Q: The target is damage-inducible protein DinB from Bacteroidota, and the binder is a small helical protein.
Target sequence: MSLKQGFLIELERETENTRRIVSRLKDEHLDWRPHVKSMTAGELAAHVVELHNWVHKALGQSVFDFKKHYTPFKPTNMNEISEVLEQGYAKNVEMINSLTDEDWSSMWTLCAGDHVIAEMPKVGAMRFIIQNHLIHHRGQLSLYLRLLDIPVPGIYGPSADDLSNG
Starting binder sequence: SFLDEAIAKLKSLDTLEDKLDHVIKALVTIPDDGKPLSWDEMNELIDEFIENSDLTEEEYDRNVGILRMVREWAYDFQNNQ

This is the structural model for those sequences.
């Protein structure tokens, strides 16, 4: 299985998992936070979705500069969050299809202006900067659903809510 | 402390771009003593940036968004390098 094929399978499955979690939130939840030091549910959901979209926004070039290439995603409602997830998925598929094996092994730089934050092959950026990062935050978002008393969808297995009559 | 010096420098700078560049540098720097800013210290520095920069809504969204992303990655790489 090629890297392209593996990443396309992962992208499809992880986007579906994100869709299932994000779809449980309503506009009334967006300003809620579990603690003063935590993101709100809206901020966290937006962050997960924007990290998905780094596949198409960040991997088409050798440098991602926060001062030049990053536009913060600041949605005001859940429809916006869901629309950006779905529109981004199509662009992410196109991006992965466009990258050759040589592209995946080529060096990629995360920076902010003149200040380099990290350098790694694009395959590492796809793994650690994008996918592992969003999945970690998505796990936090699952806990937010529980704390809000919203039924939690099963991700990598059933949740307690999948086993209930509700 | 490194944090106190970073805050003092921030307050002495005139332009938003200079303040942003300075805070980015402080967030990513591992000082000679090997003790970079903690997560709480990074947040304090970002709060000081907000308090000292008189940001419009658009400037807040862009600049604070950048700083929060830089904070996450700087913290991660400094603690996992």
């Amino acid at each position: 299985m090629s890297l392209k094929q593996g990443f396309l399978i992962e992208l499809e499955r992880e986007t579906e998992n994100t869709r299932r979690i994000v779809s449980r939130l309503k506009d009334e939840h967006l300003d809620w936070r579990p603690h003063v030091k935590s993101m709100t549910a809206g901020e966290l959901a937006a962050h997960v979705v924007e990290l998905h979209n780094w596949v198409h926004k960040a991997l088409g070039q050798s440098v991602f500069d926060f001062k030049k290439h990053y536009t913060p995603f600041k949605p005001t409602n859940m429809n916006e969050i869901s629309e950006v997830l779905e529109q981004g998925y199509a662009k992410n598929v196109e991006m992965i299809n466009s990258l050759t094996d040589e592209d995946w092994s080529s060096m990629w730089t995360l920076c902010a202006g003149d200040h380099v934050i990290a350098e790694m092959p694009k395959v590492g950026a796809m793994r650690f900067i994008i996918q592992n990062h969003l999945i970690h935050h998505r796990g936090q978002l699952s806990l937010y659903l529980r704390l809000l008393d919203i039924p939690v969808p099963g991700i990598y297995g059933p949740s307690a809510d999948d086993l209930s009559n509700g | 402390s490194f944090l106190d010096e970073a805050i003092a420098k921030l307050k002495s700078l005139d332009t938003l771009e200079d303040k942003l560049d300075h805070v980015i540098k402080a967030l990513v720097t591992i000082p000679d003593d090997g003790k970079p800013l903690s997560w709480d210290e990074m947040n304090e520095l970002i709060d000081e940036f907000i308090e000292n920069s008189d940001l419009t809504e658009e400037e807040y969204d862009r600049n604070v968004g950048i700083l929060r992303m830089v904070r996450e990655w700087a913290y991660d790489f400094q603690n996992n390098q």
Structures and outcomes alike are computed here; no assay has tested any of them. The first design makes two swaps in the binder's helix 4, M69F and E72D. How does it fare?

A: It comes out ahead of the starting design in the prediction, so both swaps are carried forward. M69 already sits among the target's H47, W54, F66 and Y70. F69 keeps all four and adds E50, while nearby D61 reaches P72 and I66 reaches Y70. E72 had hydrogen bonds to H47 and H133, and the shorter D72 has no steady contact. The likely gain is the phenylalanine ring, which suits a pocket rich in aromatic residues, but the pair was not separated.

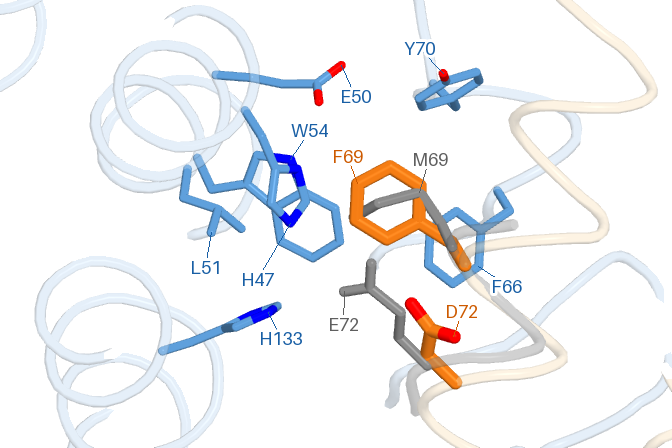
Close-up of M69F and E72D near the target's H47, E50, W54, F66 and H133, with the old side chains gray, the new ones orange and the target's residues blue. Throughout, dashed lines are the polar contacts of just the one model drawn; the discussion ignores those that don't recur across predictions.

Q: Next, helix 2 of the binder: E17I and I24M. E17 lies near the target's K67, and I24 rests against K67, A112 and H115. What happens?

A: This design ranks far worse, and the working design stays as it is. The model no longer places the binder reliably, so there are no new contacts to compare and the result can't be traced to either residue. One plausible factor is charge: E17 is negative beside a positive lysine, and isoleucine gives that up.

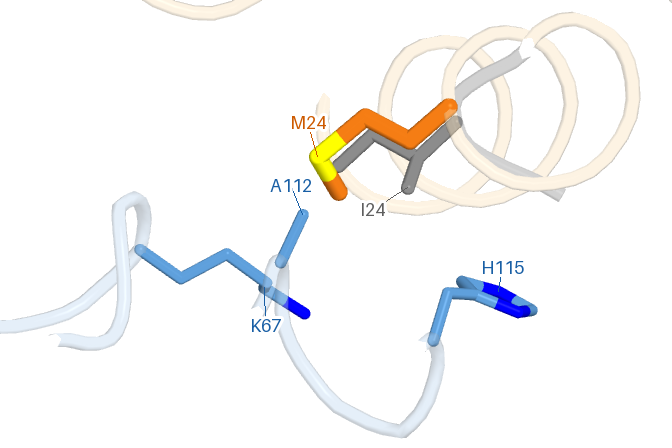
Close-up of I24M, with the target's K67, A112 and H115.

Q: The following design puts glutamate back with D72E and adds Y75F, also in helix 4. Y75 has no steady contact with the target. Does the pair help?

A: The predicted effect is negative, so D72 and Y75 remain. E72 does recover its hydrogen bonds to the target's H47 and H133, and F75 is as free of contact as Y75 was. Elsewhere, the binder's D40 forms a salt bridge with the target's K37, but I24 loses K67 and F77 loses I117. The binder's R68 also ends up close to the target's K74, and two positive charges side by side may cost something. More polar contacts do not mean a better rank here.

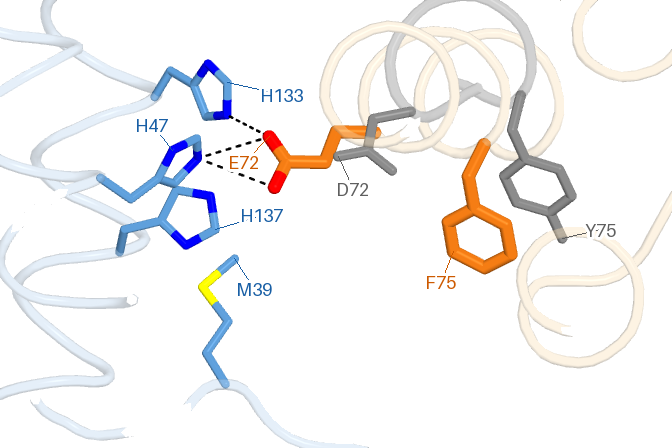
Close-up of D72E and Y75F, with the target's M39, H47, H133 and H137.

Q: Back in helix 2, K25V and V28A are tried together. Both K25 and V28 lie against the target's H115. What is the verdict?

A: The design ranks lower than the working design, and neither swap is kept. V25 loses its steady contact with H115, while A28 holds on to it. Valine is shorter than lysine and uncharged, which probably explains the lost contact. How much the smaller A28 contributes is unclear.

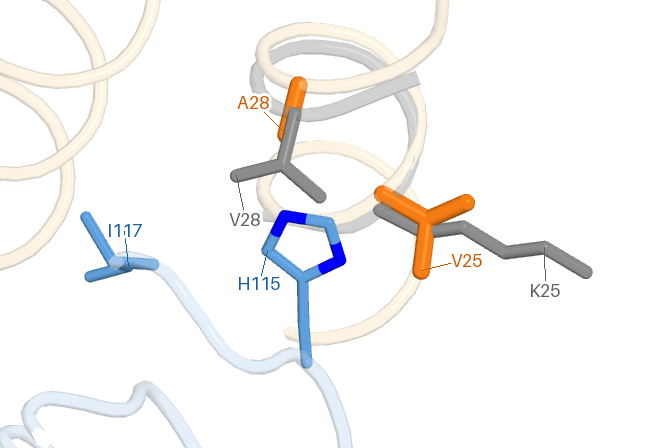
Close-up of V28A and K25V, with the target's H115 and I117.

Q: Now G65E comes with F69M. G65 is a glycine in helix 4 that only grazes the target's Y70, and F69M restores the original methionine. How does this one do?

A: It is computed to be strongly unfavorable, and F69 and G65 stay. On paper E65 looks productive: it touches Y70 and P72 and forms a salt bridge with K74. M69, however, gives up E50 and Y70, D61 loses P72, and F77 loses I117. A bulky side chain in place of glycine may disturb how the helix sits, though this design alone cannot say which swap does the harm.

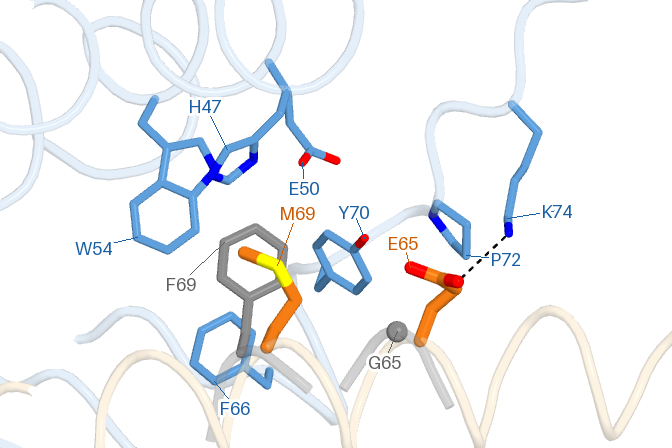
Close-up of F69M and G65E, with the target's H47, F66, Y70, P72 and K74.

Q: The next two swaps keep the charge and change only the shape: K25R in helix 2 and D61E in helix 4. D61 lies against the target's P72 and K74. What does the prediction say?

A: This design falls far behind, so K25 and D61 remain. The contacts hardly account for it. R25 still meets H115, E61 still meets P72 and K74, and the only listed loss is between F77 and I117. The size of the drop is left unexplained.

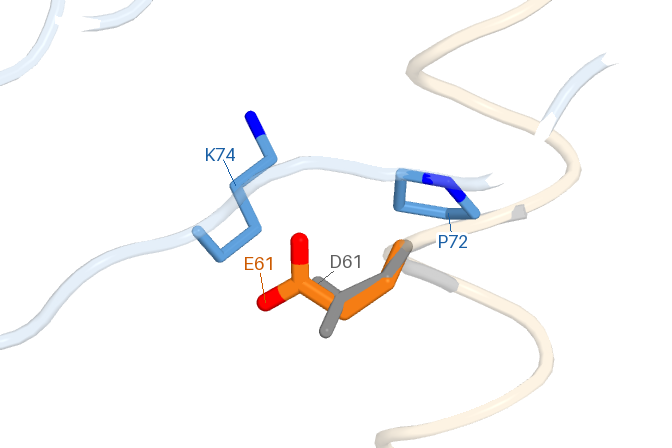
Close-up of D61E, with the target's P72 and K74.

Q: F69M returns, this time with W73F. W73 is a large aromatic residue in helix 4, set among the target's F66, L110, I129 and H133. Where does the design land?

A: It ranks better than the working design, and both swaps are carried forward, so the binder now has M69 and F73. F73 keeps all four of the tryptophan's neighbors and gains W54. M69 retains H47, W54, F66 and Y70, losing only E50. Some outlying contacts go: D61 with P72, I66 with Y70, and F77 with I117. A smaller ring may simply fit this pocket better. Since F69M now appears in a favorable pair, G65E becomes the likelier culprit in the earlier one, though W73F could be compensating.

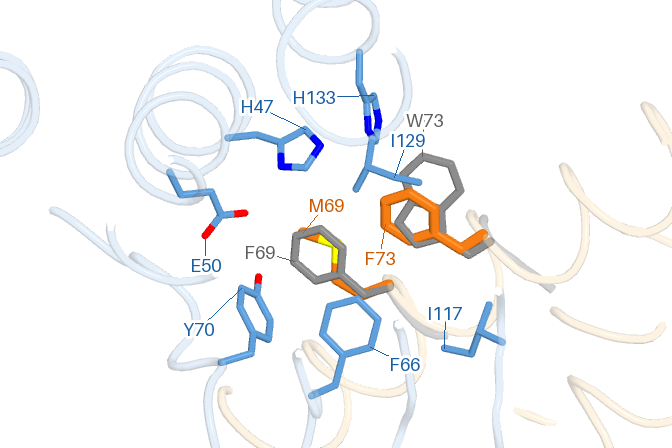
Close-up of W73F and F69M, with the target's H47, F66, I129 and H133.

Q: What about D61E together with M69S, which puts a small polar residue where the methionine was?

A: The design comes out behind, and D61 and M69 stay. S69 touches only F66, losing H47, W54 and Y70. E61 meanwhile picks up P72 alongside K74, and I66 regains Y70. The likelier weakness is serine, too small and too polar to fill a largely hydrophobic site, but D61E is present as well.

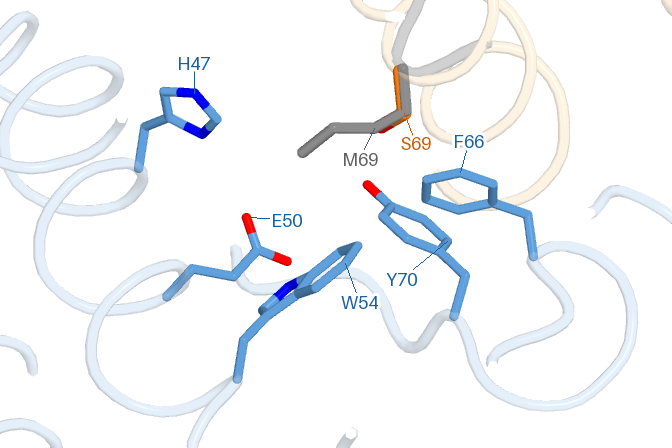
Close-up of M69S, with the target's H47, E50, W54, F66 and Y70.

Q: Two more swaps in helix 4: F73Y, which adds a hydroxyl to the ring, and Q78K, at a position with no steady contact so far. What is the result?

A: The predicted effect is positive, and both are carried forward. Y73 keeps every contact of F73 and adds a hydrogen bond to the backbone of the target's I129. K78 forms a hydrogen bond to the backbone of V116 and lies along I117. D61 and I66 also regain P72 and Y70. The new polar contacts at the edge of a hydrophobic patch are a reasonable explanation, with credit shared between the two swaps.

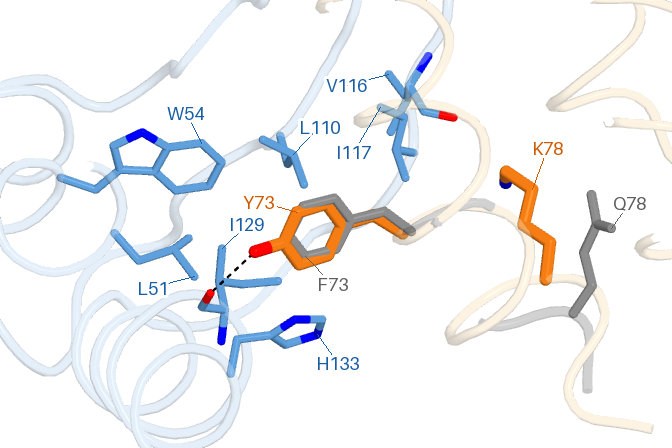
Close-up of F73Y and Q78K, with the target's W54, L110, V116, I117 and I129.

Q: Then K25N in helix 2 and K78L in helix 4, each replacing a lysine. Does that change the ranking?

A: It ranks worse, so both lysines remain. N25 actually gains a hydrogen bond to H115 while still touching it. L78 has no steady contact, losing both V116 and I117, and D61 and I66 let go of P72 and Y70. Leucine's side chain cannot make a hydrogen bond, which fits the loss at 78.

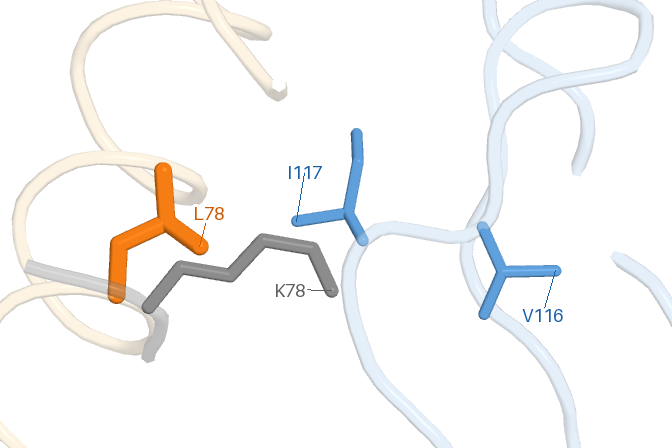
Close-up of K78L, with the target's V116 and I117.

Q: D21E lengthens an acid in helix 2 that pairs with the target's K67, and Y73M replaces the tyrosine with a flexible hydrophobic residue. How do they fare?

A: Poorly: the design ranks far lower, and D21 and Y73 are kept. E21 preserves the salt bridge to K67 and even adds a hydrogen bond to H115. M73 still reaches W54, F66, L110 and I129, but loses H133 and the bond to the backbone of I129. D61 also loses P72. The missing ring and hydroxyl at 73 are the more probable cause.

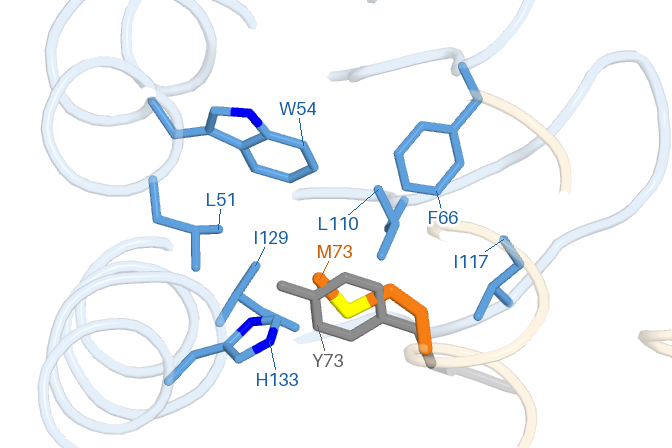
Close-up of Y73M, with the target's W54, F66, L110, I129 and H133.

Q: A milder pair in helix 4: I66V, one carbon smaller, and Y73F, which removes only the hydroxyl. I66 touches the target's F66 and Y70. What is predicted?

A: The design is computed to be unfavorable, and I66 and Y73 stay. V66 keeps F66 but loses Y70. F73 holds all its ring contacts and lacks only the hydrogen bond to I129. K78 also loses its bond to the backbone of V116, and D61 loses P72. The result is consistent with the hydroxyl being useful, without proving it.

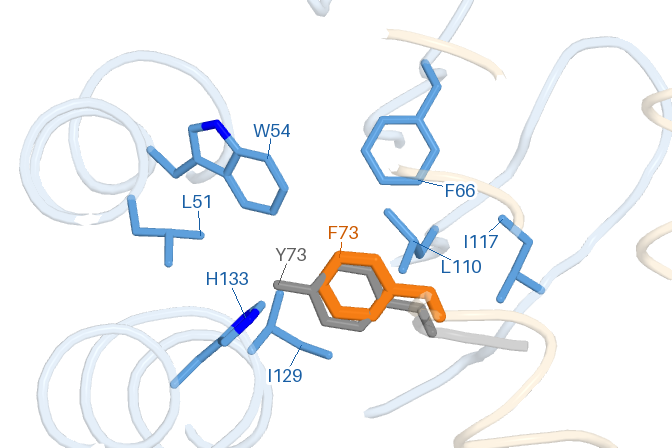
Close-up of Y73F, with the target's W54, F66, L110, I129 and H133.

Q: Polarity goes up in the next design, with I66T and F77Y. F77 sits near the end of helix 4 against the target's A118, M120 and I129. Is that tolerated?

A: No, this one ranks far worse, and neither swap is adopted. T66 makes only slight contact with F66 and Y70, and Y77 loses I129. D61 drops P72, and R62 loses its hydrogen bond to the backbone of K67. Threonine is smaller and more polar than isoleucine, a poor match for aromatic neighbors, but F77Y may share the blame.

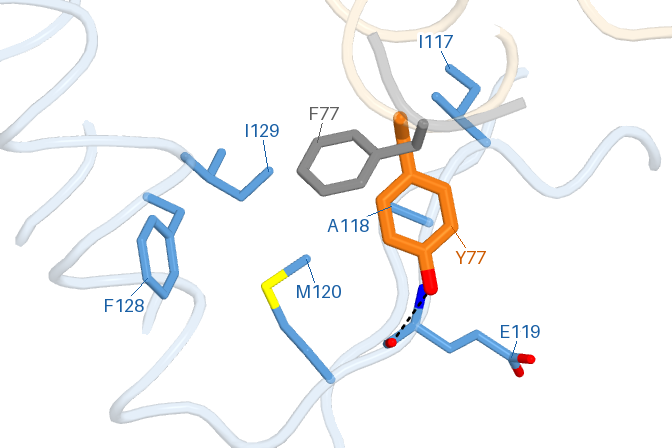
Close-up of F77Y, with the target's A118, M120, F128 and I129.

Q: I24L is a subtle change of shape in helix 2, while K78E reverses a charge in helix 4. What do they do together?

A: They place the design lower than the working design, so I24 and K78 remain. L24 keeps K67 and A112 but loses H115. E78 has no steady contact, so the links to V116 and I117 vanish, and D61 and I66 lose P72 and Y70. The loss of the lysine's contacts is a likely contributor.

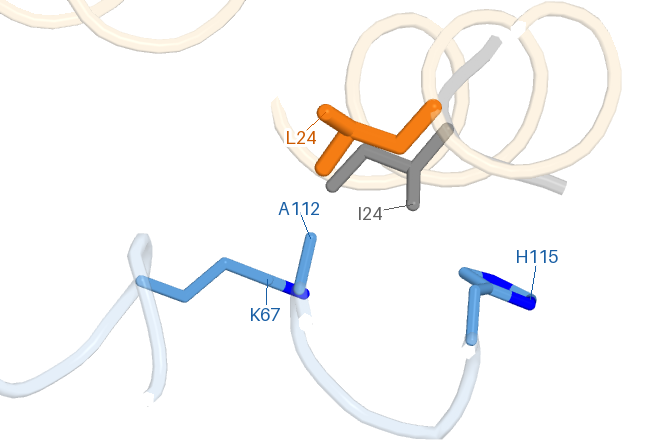
Close-up of I24L, with the target's K67, A112 and H115.

Q: D61S removes a charge, and Y73N puts a small polar residue in the aromatic position. Where does that leave the design?

A: Far behind in the prediction, with both swaps dropped. N73 touches only L110, losing W54, F66, I129 and H133 along with the backbone bond. S61 has only faint contact with P72 and K74, and I66 loses Y70. Asparagine probably offers too little hydrophobic surface here.

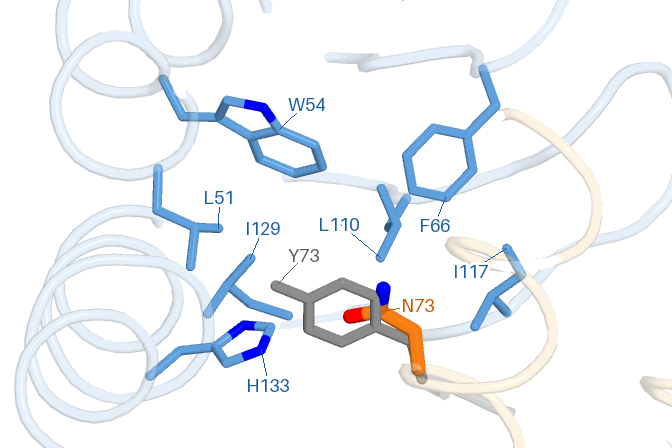
Close-up of Y73N, with the target's W54, F66, L110, I129 and H133.

Q: And E17Q with Y73L? E17 forms a salt bridge with the target's K67, and leucine is hydrophobic but has no ring.

A: That design also ranks far worse, and E17 and Y73 are retained. Q17 is neutral, so the salt bridge disappears and only a slight touch on K67 is left. L73 keeps F66, L110, I129 and H133 but loses W54 and the backbone bond to I129. R62 gains a hydrogen bond to the backbone of Y70, evidently not enough to offset the rest. Either swap could plausibly hurt.

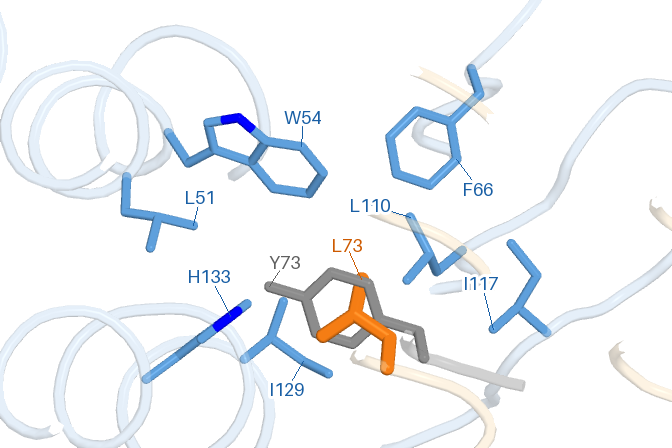
Close-up of Y73L, with the target's W54, F66, L110, I129 and H133.

Q: D4E in helix 1, away from the target, is paired with K25E, which reverses the charge facing H115. What comes of it?

A: The predicted effect is close to nil, and the working design is left unchanged. E4 has no steady contact, just like D4, and E25 still lies against H115. D61 and I66 lose P72 and Y70, apparently at little cost. Position 25 seems to tolerate either charge in this setting.

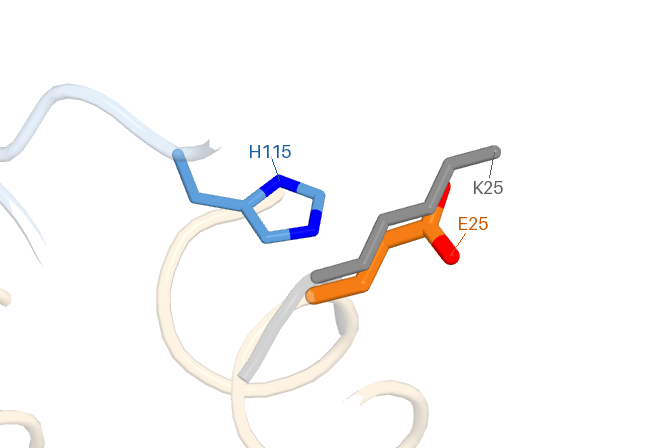
Close-up of K25E, with the target's H115.

Q: Which design stands at the end, and how does it differ from the start?

A: The best is the working design from F73Y and Q78K. It differs from the start by E72D, W73Y and Q78K, with M69 back to its original identity. It ranks far better than the starting design, and its modelled interface is confident.
Best design sequence: SFLDEAIAKLKSLDTLEDKLDHVIKALVTIPDDGKPLSWDEMNELIDEFIENSDLTEEEYDRNVGILRMVRDYAYDFKNNQ

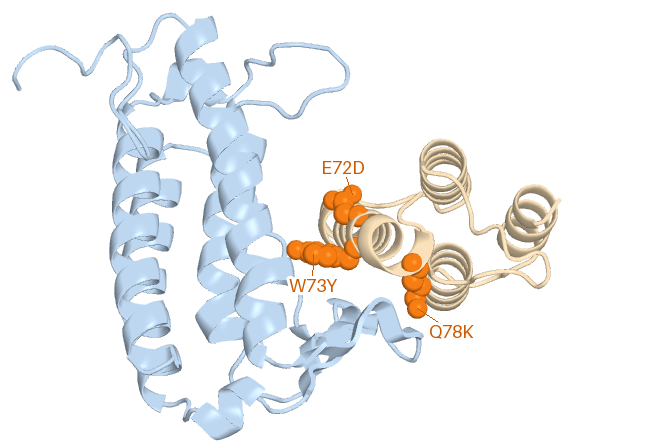
The whole final complex, with the target pale blue, the binder pale orange and the side chains that differ from the start shown as orange spheres.

Q: So what does this target want from a binder?

A: The predictions favor a helix 4 with a hydrophobic face and a few well-placed polar groups. Position 73 is central: it wants an aromatic residue, best as tyrosine, which fills the pocket of W54, F66, L110, I129 and H133 and bonds to the backbone of I129. Every design with methionine, leucine or asparagine there falls far behind, though each carries a second swap. Position 69 wants a large hydrophobic side chain; methionine and phenylalanine both appear in favorable designs, while serine does not. I66 and F77 are best left hydrophobic, and K78 is best kept as lysine, since leucine and glutamate both lose its contacts.

In helix 2, the acids at 17 and 21 suit the target's K67, and I24 suits the surface beside it. Position 25 is less clear: glutamate is neutral, while valine, asparagine and arginine appear only in weaker designs. D61 is also best left alone, and G65 is a risky place for bulk and charge. At position 72, aspartate is favored over glutamate in both pairs that test it, despite making fewer contacts.

Most of these lessons come from paired swaps, so they are leanings rather than proofs. The broader caution is that an added salt bridge or hydrogen bond does not guarantee a better predicted rank if the hydrophobic fit suffers.